# Antibody replacements against the mercuric resistance operon regulatory protein

The target is the bacterial mercuric resistance operon regulatory protein.

Target sequence: MVELTIGRLAAEAGVNVETIRYYQRRGLMSEPNKPINGQRRYAADAVRRVRFIKRAQVLGFTLEEIGSLLELDEAHACAETRGLAARKLEVIESKLADLKAMRKALTSLLHECDSGSTKSACPIIHALAAD

Starting antibody Fv, with heavy (H:) and light (L:) chains each numbered sequentially: VH: EVQLVESGGGLVKPGGSLRLSCAASGYEISKYATHWVRQAPGKGLEWIGYIRISLSLLHYNEKFKTRFTISVDKAKNSAYLQMNSLRAEDTAVYYCTRFNLFRMTRAYWGQGTLVTVSS VL: DIQMTQSPSSLSASVGDRVTITCRASEDIDNKLAWYQQKPGKVPKLLIYDASKLQTGVPSRFSGTGSGTDYTLTISSLQPEDVATYFCQQNFLLPITFGQGTKLEIK

Predicted complex (target, then binder):
Amino acid sequence: MVELTIGRLAAEAGVNVETIRYYQRRGLMSEPNKPINGQRRYAADAVRRVRFIKRAQVLGFTLEEIGSLLELDEAHACAETRGLAARKLEVIESKLADLKAMRKALTSLLHECDSGSTKSACPIIHALAAD
Amino acid sequence: EVQLVESGGGLVKPGGSLRLSCAASGYEISKYATHWVRQAPGKGLEWIGYIRISLSLLHYNEKFKTRFTISVDKAKNSAYLQMNSLRAEDTAVYYCTRFNLFRMTRAYWGQGTLVTVSS
Amino acid sequence: DIQMTQSPSSLSASVGDRVTITCRASEDIDNKLAWYQQKPGKVPKLLIYDASKLQTGVPSRFSGTGSGTDYTLTISSLQPEDVATYFCQQNFLLPITFGQGTKLEIK
């Protein structure tokens, strides 16, 4: 089983080392013992944990909410977790609508740029420069 | 109902070892965080560390990390605190407690077990 | 480590008095603060969690306020059974840390 240093864990998960240290201090990840003459070693499944946390943060979850999601277990947690998930689904739906609007705008600008080979200015640059 | 019972305290000489037990009832100990906290006579509380097997979480206060070990035995529904190289300043009441680090809606405390480290 | 500083370290008050106890964290703890009551010879009892949420079964004369680094426990009308040591706890960053406690006595 290949064990990772914190630097390799960070590289594999696409985060910096300080992000991993902060996750540990927040209690989302364990901190392995430090060997006397070496670096702390992390199991390969730690990469999945870091990627999960990072992906959820991008979606707008706080670290506290992510900790709660990791606790999915038993009927006692289900109702509270459903409430949290429902609130986050509302945020996700709003972001999806915004992203769809952005995609439509960019698609239109690209069509203008492609069809405007006779135009004197790029529509994309013009739209970005507009005040 | 949720209950936690500590045991295994007693008198031990400096340099000795002692293993404390925390028997849980009314829930599966492996699915919740179990914290160890101590209180020296007439003093405040000091967090030792916690374990939550279901999330693969184990943390220690650095002060204790070289001498103390926290573990869980799922079959006995119990947590343990193994204390080695004990010193006079380790004399305290030791509590196990269940609380959730991320959603602290309830905290359950055992009654404590006294450890006395004396020549 | 986040240090928790309570004040005062002790106080005496009369039955019916409004009592306030403060807890200051060395850095922002995002309302991840609990208040405990420990009566003489007893185990700690959770009063307040998440800075302001009252634990089930705790009398409504207890309340918690604050944010960021500064938090307050208030007893609106002190009762004889409130003689205890009170302490705060942060659960935002590991290691979990506690205030040193405030011993409350009745005059």

All structures and binding effects here are computed predictions, not measurements.

## The light-chain loops

Q: What is the predicted verdict on L:phenylalanine 92 to valine?

A: Unfavorable: weaker binding than the starting design. Valine keeps the backbone hydrogen bond to target Arg26 but no longer packs against it. The broad ring probably suits arginine's long side chain better, and L:Phe92 stays.

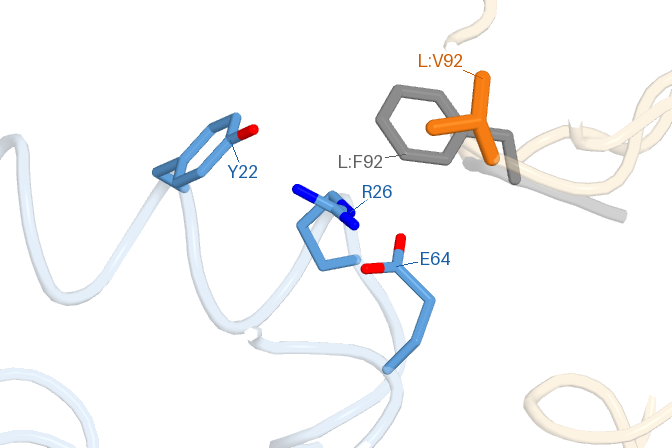
L:phenylalanine 92 to valine near target Tyr22, Arg26 and Glu64, with the old side chain gray, the new orange and the target blue. Dashes in these pictures mark polar contacts in a single prediction; the text goes by what most predictions agree on, which may be fewer bonds.

Q: With L:isoleucine 29 to valine and L:leucine 93 to isoleucine, does predicted binding drop?

A: No, it climbs, making this the best design so far. Neither L:29 residue touches the target steadily, and both L:93 residues rest against target Arg25 and Arg26. The heavy chain shifts: H:Leu101 gains a backbone hydrogen bond to target Glu71, while H:Arg52 and H:Asn100 lose their bonds to it. Neither replacement can be credited alone.

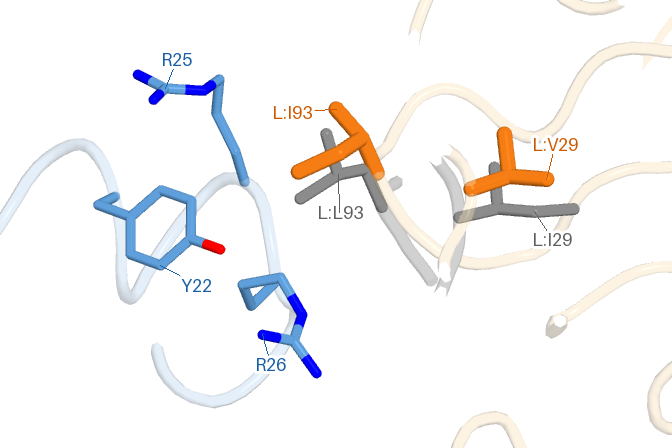
L:leucine 93 to isoleucine and L:isoleucine 29 to valine, with target Tyr22, Arg25 and Arg26.

## CDR-H3 and CDR-L3

Q: Is H:arginine 103 to leucine expected to bind worse?

A: No, better, and it is carried forward. Leucine gives up the salt bridge to target Glu80 but extends the packing from target Ser68 and Leu72 to Glu71 and Leu84. H:Arg106 takes over the bridge, so the candidate seems to gain hydrophobic contact without sacrificing a charge pair.

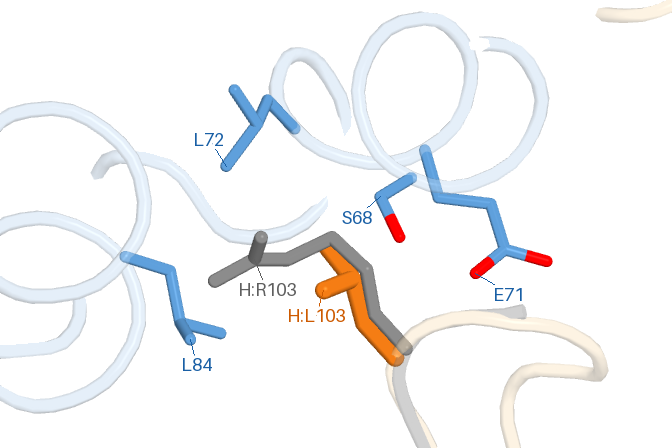
H:arginine 103 to leucine with target Ser68, Glu71, Leu72 and Leu84, the old binder laid onto the new pose.

Q: Do H:leucine 103 to arginine and L:isoleucine 93 to glutamate give more or less avid predicted binding?

A: Far less avid, so both are dropped. H:Arg103 pairs with target Glu80 but loses packing on Glu71, Leu72 and Leu84, along with the backbone bond to Glu71. L:Glu93 trades packing on target Arg25 and Arg26 for a salt bridge to Arg25. Exposed charge pairs may not repay so much lost contact.

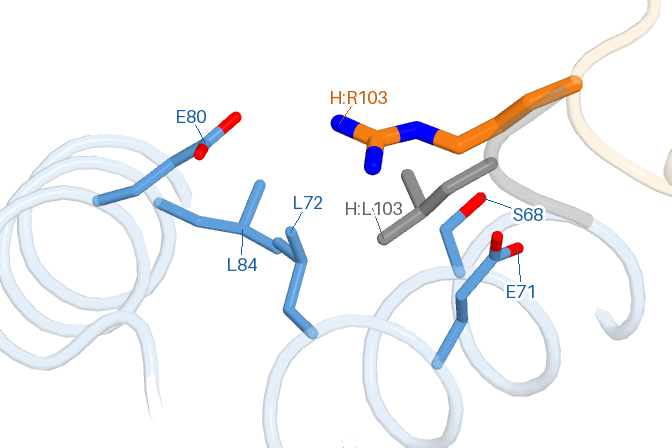
H:leucine 103 to arginine, with target Ser68, Glu71, Leu72, Glu80 and Leu84.

## CDR-H2

Q: Where do H:serine 56 to asparagine and H:leucine 58 to glutamine stand against the best design so far?

A: About level in predicted binding, and neither is kept. Both positions hydrogen-bond to target Ser30 through their backbone, which the new side chains leave intact.

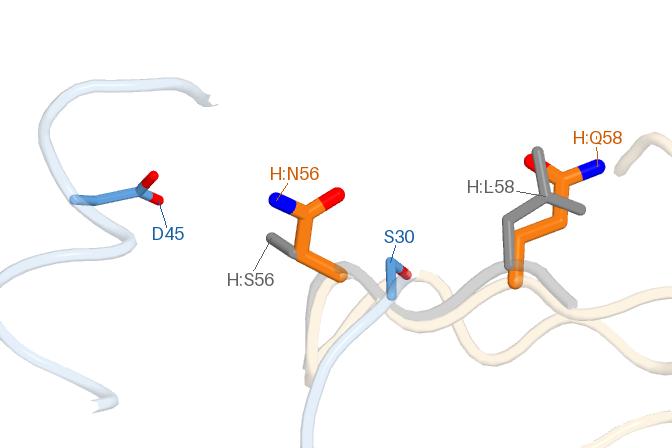
H:leucine 58 to glutamine and H:serine 56 to asparagine, with target Ser30 and Asp45.

Q: What is H:leucine 58 to isoleucine likely to do to binding?

A: Likely little, so leucine stays. The backbone bond to target Ser30 persists, again suggesting that side-chain shape matters little here.

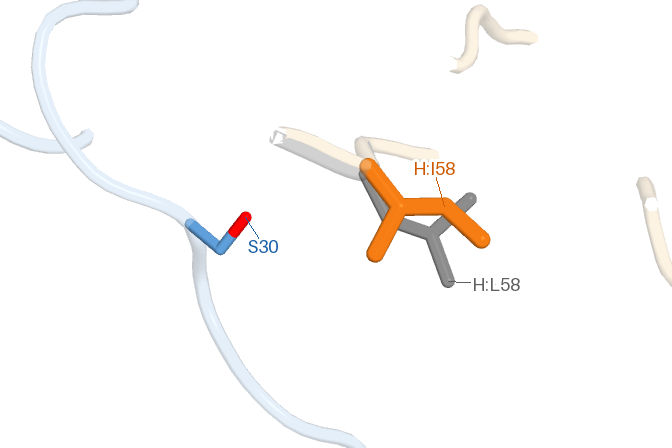
H:leucine 58 to isoleucine beside target Ser30.

Q: What is the computed verdict on H:arginine 52 to leucine with H:leucine 57 to phenylalanine?

A: Strongly unfavorable, and the pair is discarded. Either H:52 residue only grazes target Glu71, but leucine removes a positive charge near that acid. H:Phe57 leans on target Leu28 instead of Met29, and H:Leu101 loses its packing on target Gly27. Lost charge or added bulk could be responsible.

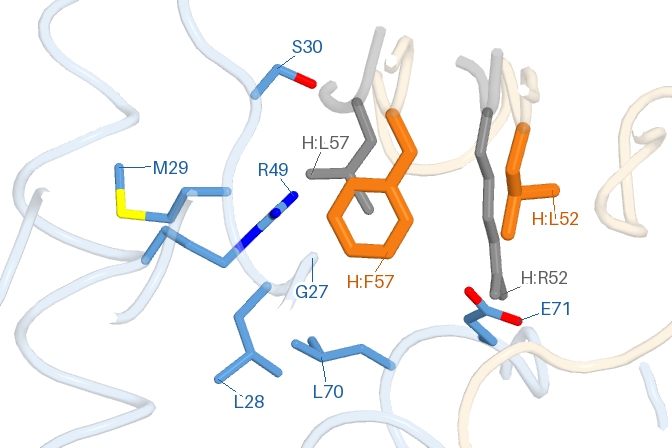
H:leucine 57 to phenylalanine and H:arginine 52 to leucine, with target Leu28, Met29 and Glu71 among the residues drawn.

## CDR-H3 and its neighboring loops

Q: With H:leucine 58 to glycine and H:leucine 101 to isoleucine, does modelled binding drop?

A: Yes, steeply, and neither is adopted. H:Gly58 still bonds to target Ser30, but H:Ile101 merely brushes target Arg26 and Gly27, and H:101 through H:103 all lose their backbone bonds to target Glu71. Isoleucine's branching near the backbone may distort the loop, though glycine's flexibility could also contribute.

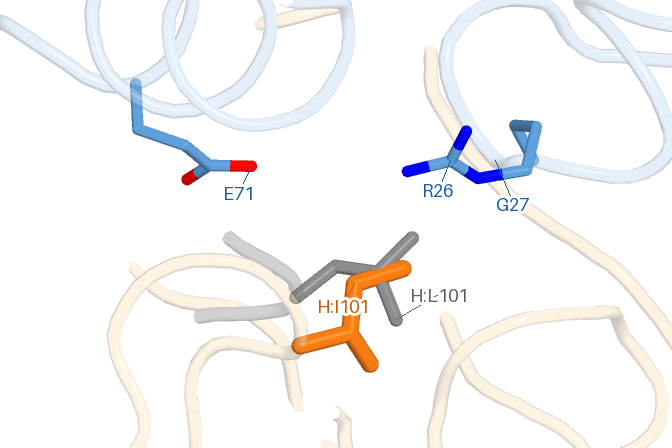
H:leucine 101 to isoleucine, with target Arg26, Gly27 and Glu71.

Q: Are H:leucine 103 to threonine and L:phenylalanine 92 to glutamate expected to worsen binding?

A: Yes, greatly, so both are rejected. The candidate has no reliable pose from which to read contacts. Both replacements make a hydrophobic contact polar, one facing target Leu72 and Leu84, the other target Arg26.

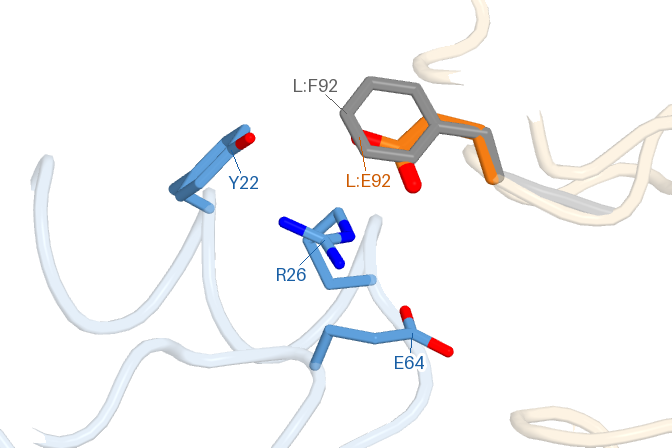
L:phenylalanine 92 to glutamate with target Tyr22, Arg26 and Glu64, the variant laid onto the earlier design's pose.

Q: Do H:phenylalanine 102 to serine and L:phenylalanine 92 to glutamate bind more or less avidly in the model?

A: Much less avidly, and neither is kept. Again the placement is too uncertain to interpret. H:Phe102 had spanned target Gly27, Leu28, Glu64, Gly67 and Glu71, a surface serine is probably too small to cover, but the ring at L:92 is lost too.

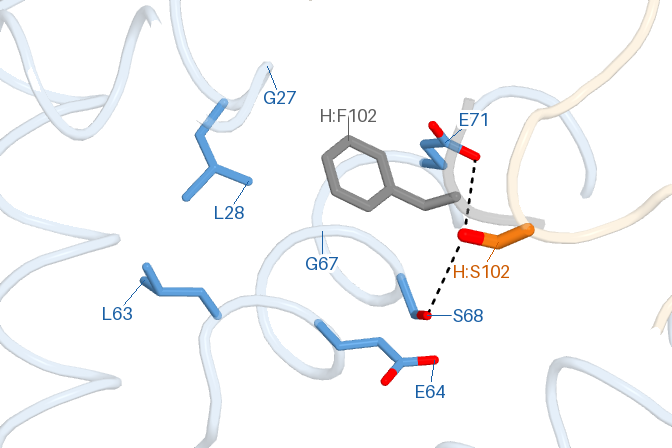
H:phenylalanine 102 to serine, with target Gly27, Leu28, Glu64, Gly67 and Glu71 among the residues drawn.

Q: Where do H:leucine 57 to isoleucine and H:phenylalanine 102 to methionine stand in predicted binding?

A: Far behind the best design so far, which remains unchanged. No dependable pose emerges. Both replacements stay hydrophobic, so shape may matter: flexible methionine lacks a flat face to lay over the target's glycines.

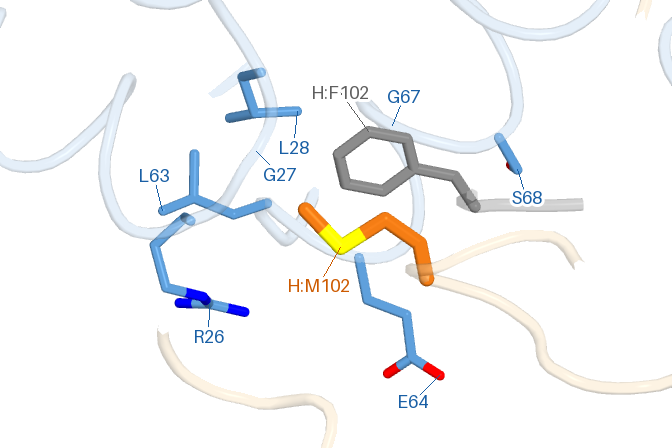
H:phenylalanine 102 to methionine, with target Gly27, Leu28 and Gly67 among the residues drawn.

Q: What are H:asparagine 100 to glutamate and H:leucine 103 to arginine likely to do to binding?

A: Likely enhance it, and this becomes the best design so far. H:Arg103 gives up target Leu84 but keeps leucine's other contacts, adds a hydrogen bond to target Ser68 and reclaims target Glu80 from H:Arg106. H:Glu100 packs against target Glu71 despite their like charges, while H:Arg52 gains a bond to that target residue's backbone. Since arginine trailed leucine alongside H:Asn100, its value appears to depend on its neighbors.

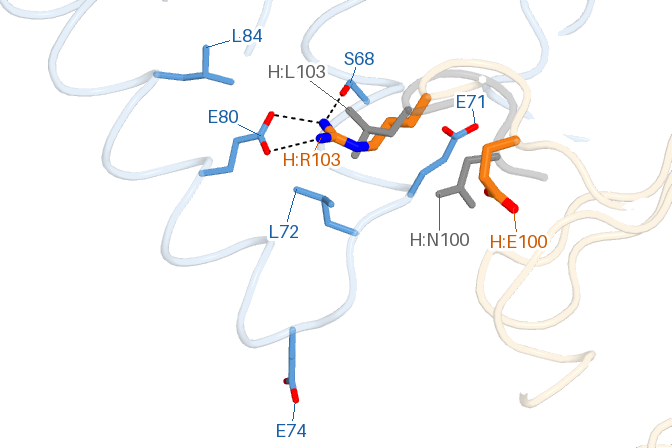
H:leucine 103 to arginine and H:asparagine 100 to glutamate, with target Ser68, Glu71, Leu72 and Glu80 among the residues drawn.

Q: What is the predicted verdict on H:phenylalanine 102 to aspartate with H:arginine 103 to leucine?

A: Much weaker binding, so both are set aside. H:Asp102 retains packing only on target Glu64 and Gly67 and brings negative charge close to target Glu71. H:Leu103 loses the Glu80 salt bridge but reaches target Thr81 and Leu84. Leucine served well earlier, making aspartate the likelier cause.

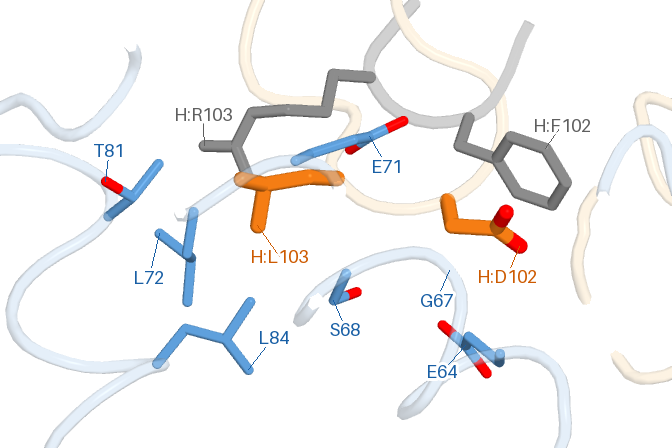
H:phenylalanine 102 to aspartate and H:arginine 103 to leucine, with target Glu64, Gly67, Glu71 and Leu84 among the residues drawn.

## The heavy- and light-chain flanks

Q: With H:leucine 57 to isoleucine and H:leucine 58 to arginine, does computed binding drop?

A: No, it holds about steady, and the leucines stay. H:Ile57 touches target Leu28 as well as Met29, and H:Arg58 preserves the backbone bond to target Ser30. This tolerance suggests that H:Met102 caused the earlier loss in the candidate containing H:Ile57.

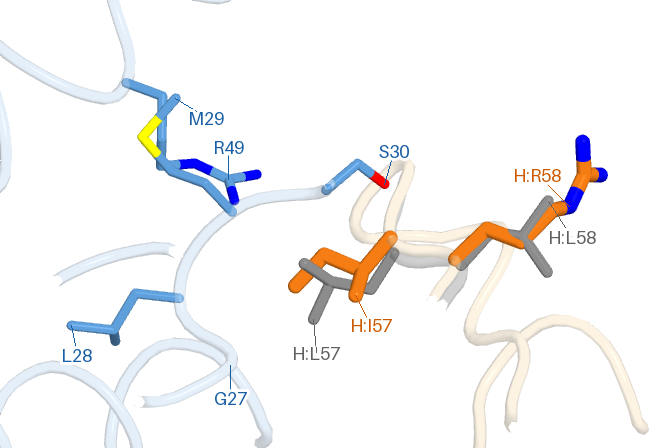
H:leucine 57 to isoleucine and H:leucine 58 to arginine, with target Leu28, Met29 and Ser30 among the residues drawn.

Q: Are L:lysine 32 to arginine and L:isoleucine 93 to leucine expected to bind worse?

A: No, about equally, and neither is carried forward. L:Arg32 maintains the packing and salt bridge with target Glu64, while L:Leu93 still covers target Arg25 and Arg26. Each preserves the chemistry it replaces.

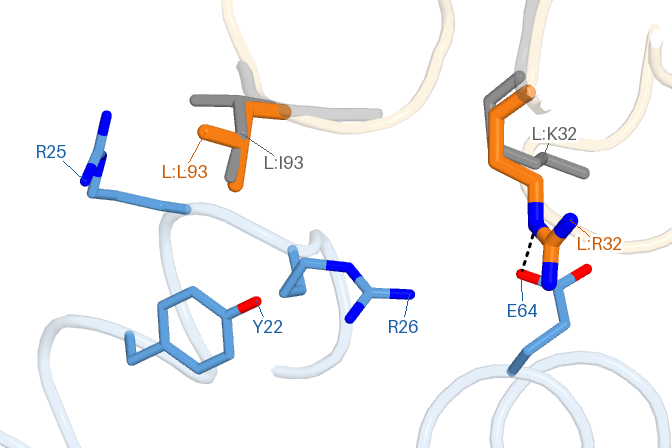
L:isoleucine 93 to leucine and L:lysine 32 to arginine, with target Tyr22, Arg25, Arg26 and Glu64.

## The whole interface

The best design overall carries L:Val29, L:Ile93 and H:Glu100, with H:Arg103 restored. It is predicted to bind far better than the start, with moderate confidence in its interface.

Final sequence: VH: EVQLVESGGGLVKPGGSLRLSCAASGYEISKYATHWVRQAPGKGLEWIGYIRISLSLLHYNEKFKTRFTISVDKAKNSAYLQMNSLRAEDTAVYYCTRFELFRMTRAYWGQGTLVTVSS VL: DIQMTQSPSSLSASVGDRVTITCRASEDVDNKLAWYQQKPGKVPKLLIYDASKLQTGVPSRFSGTGSGTDYTLTISSLQPEDVATYFCQQNFILPITFGQGTKLEIK

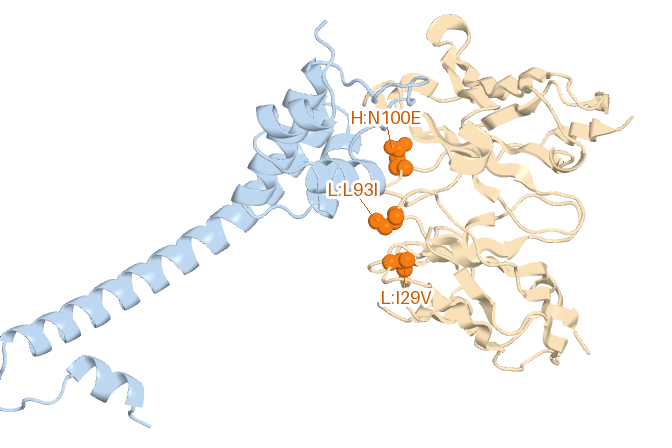
The final complex, with the target pale blue, the binder pale orange and side chains that differ from the start as orange spheres.

The predictions favor a CDR-H3 that bonds to target Glu71 through its backbone, with leucine at H:101 and phenylalanine at H:102 covering target Gly27, Leu28 and Gly67. At H:103 they favor a sizable side chain on target Ser68 and Leu72: leucine alongside H:Asn100, or arginine reaching target Glu80 alongside H:Glu100.

They also favor L:Phe92 and isoleucine or leucine at L:93 against the target's Arg25–Arg26 patch, a positive L:32 facing target Glu64, and an aliphatic H:57 on target Met29. H:56 and H:58 work through their backbone and tolerate some variety.

Shrinking L:92 is disfavored. Judging from paired replacements, so are removing the H:102 ring, putting glutamate at L:92 or L:93, and combining H:Leu52 with H:Phe57 or H:Gly58 with H:Ile101.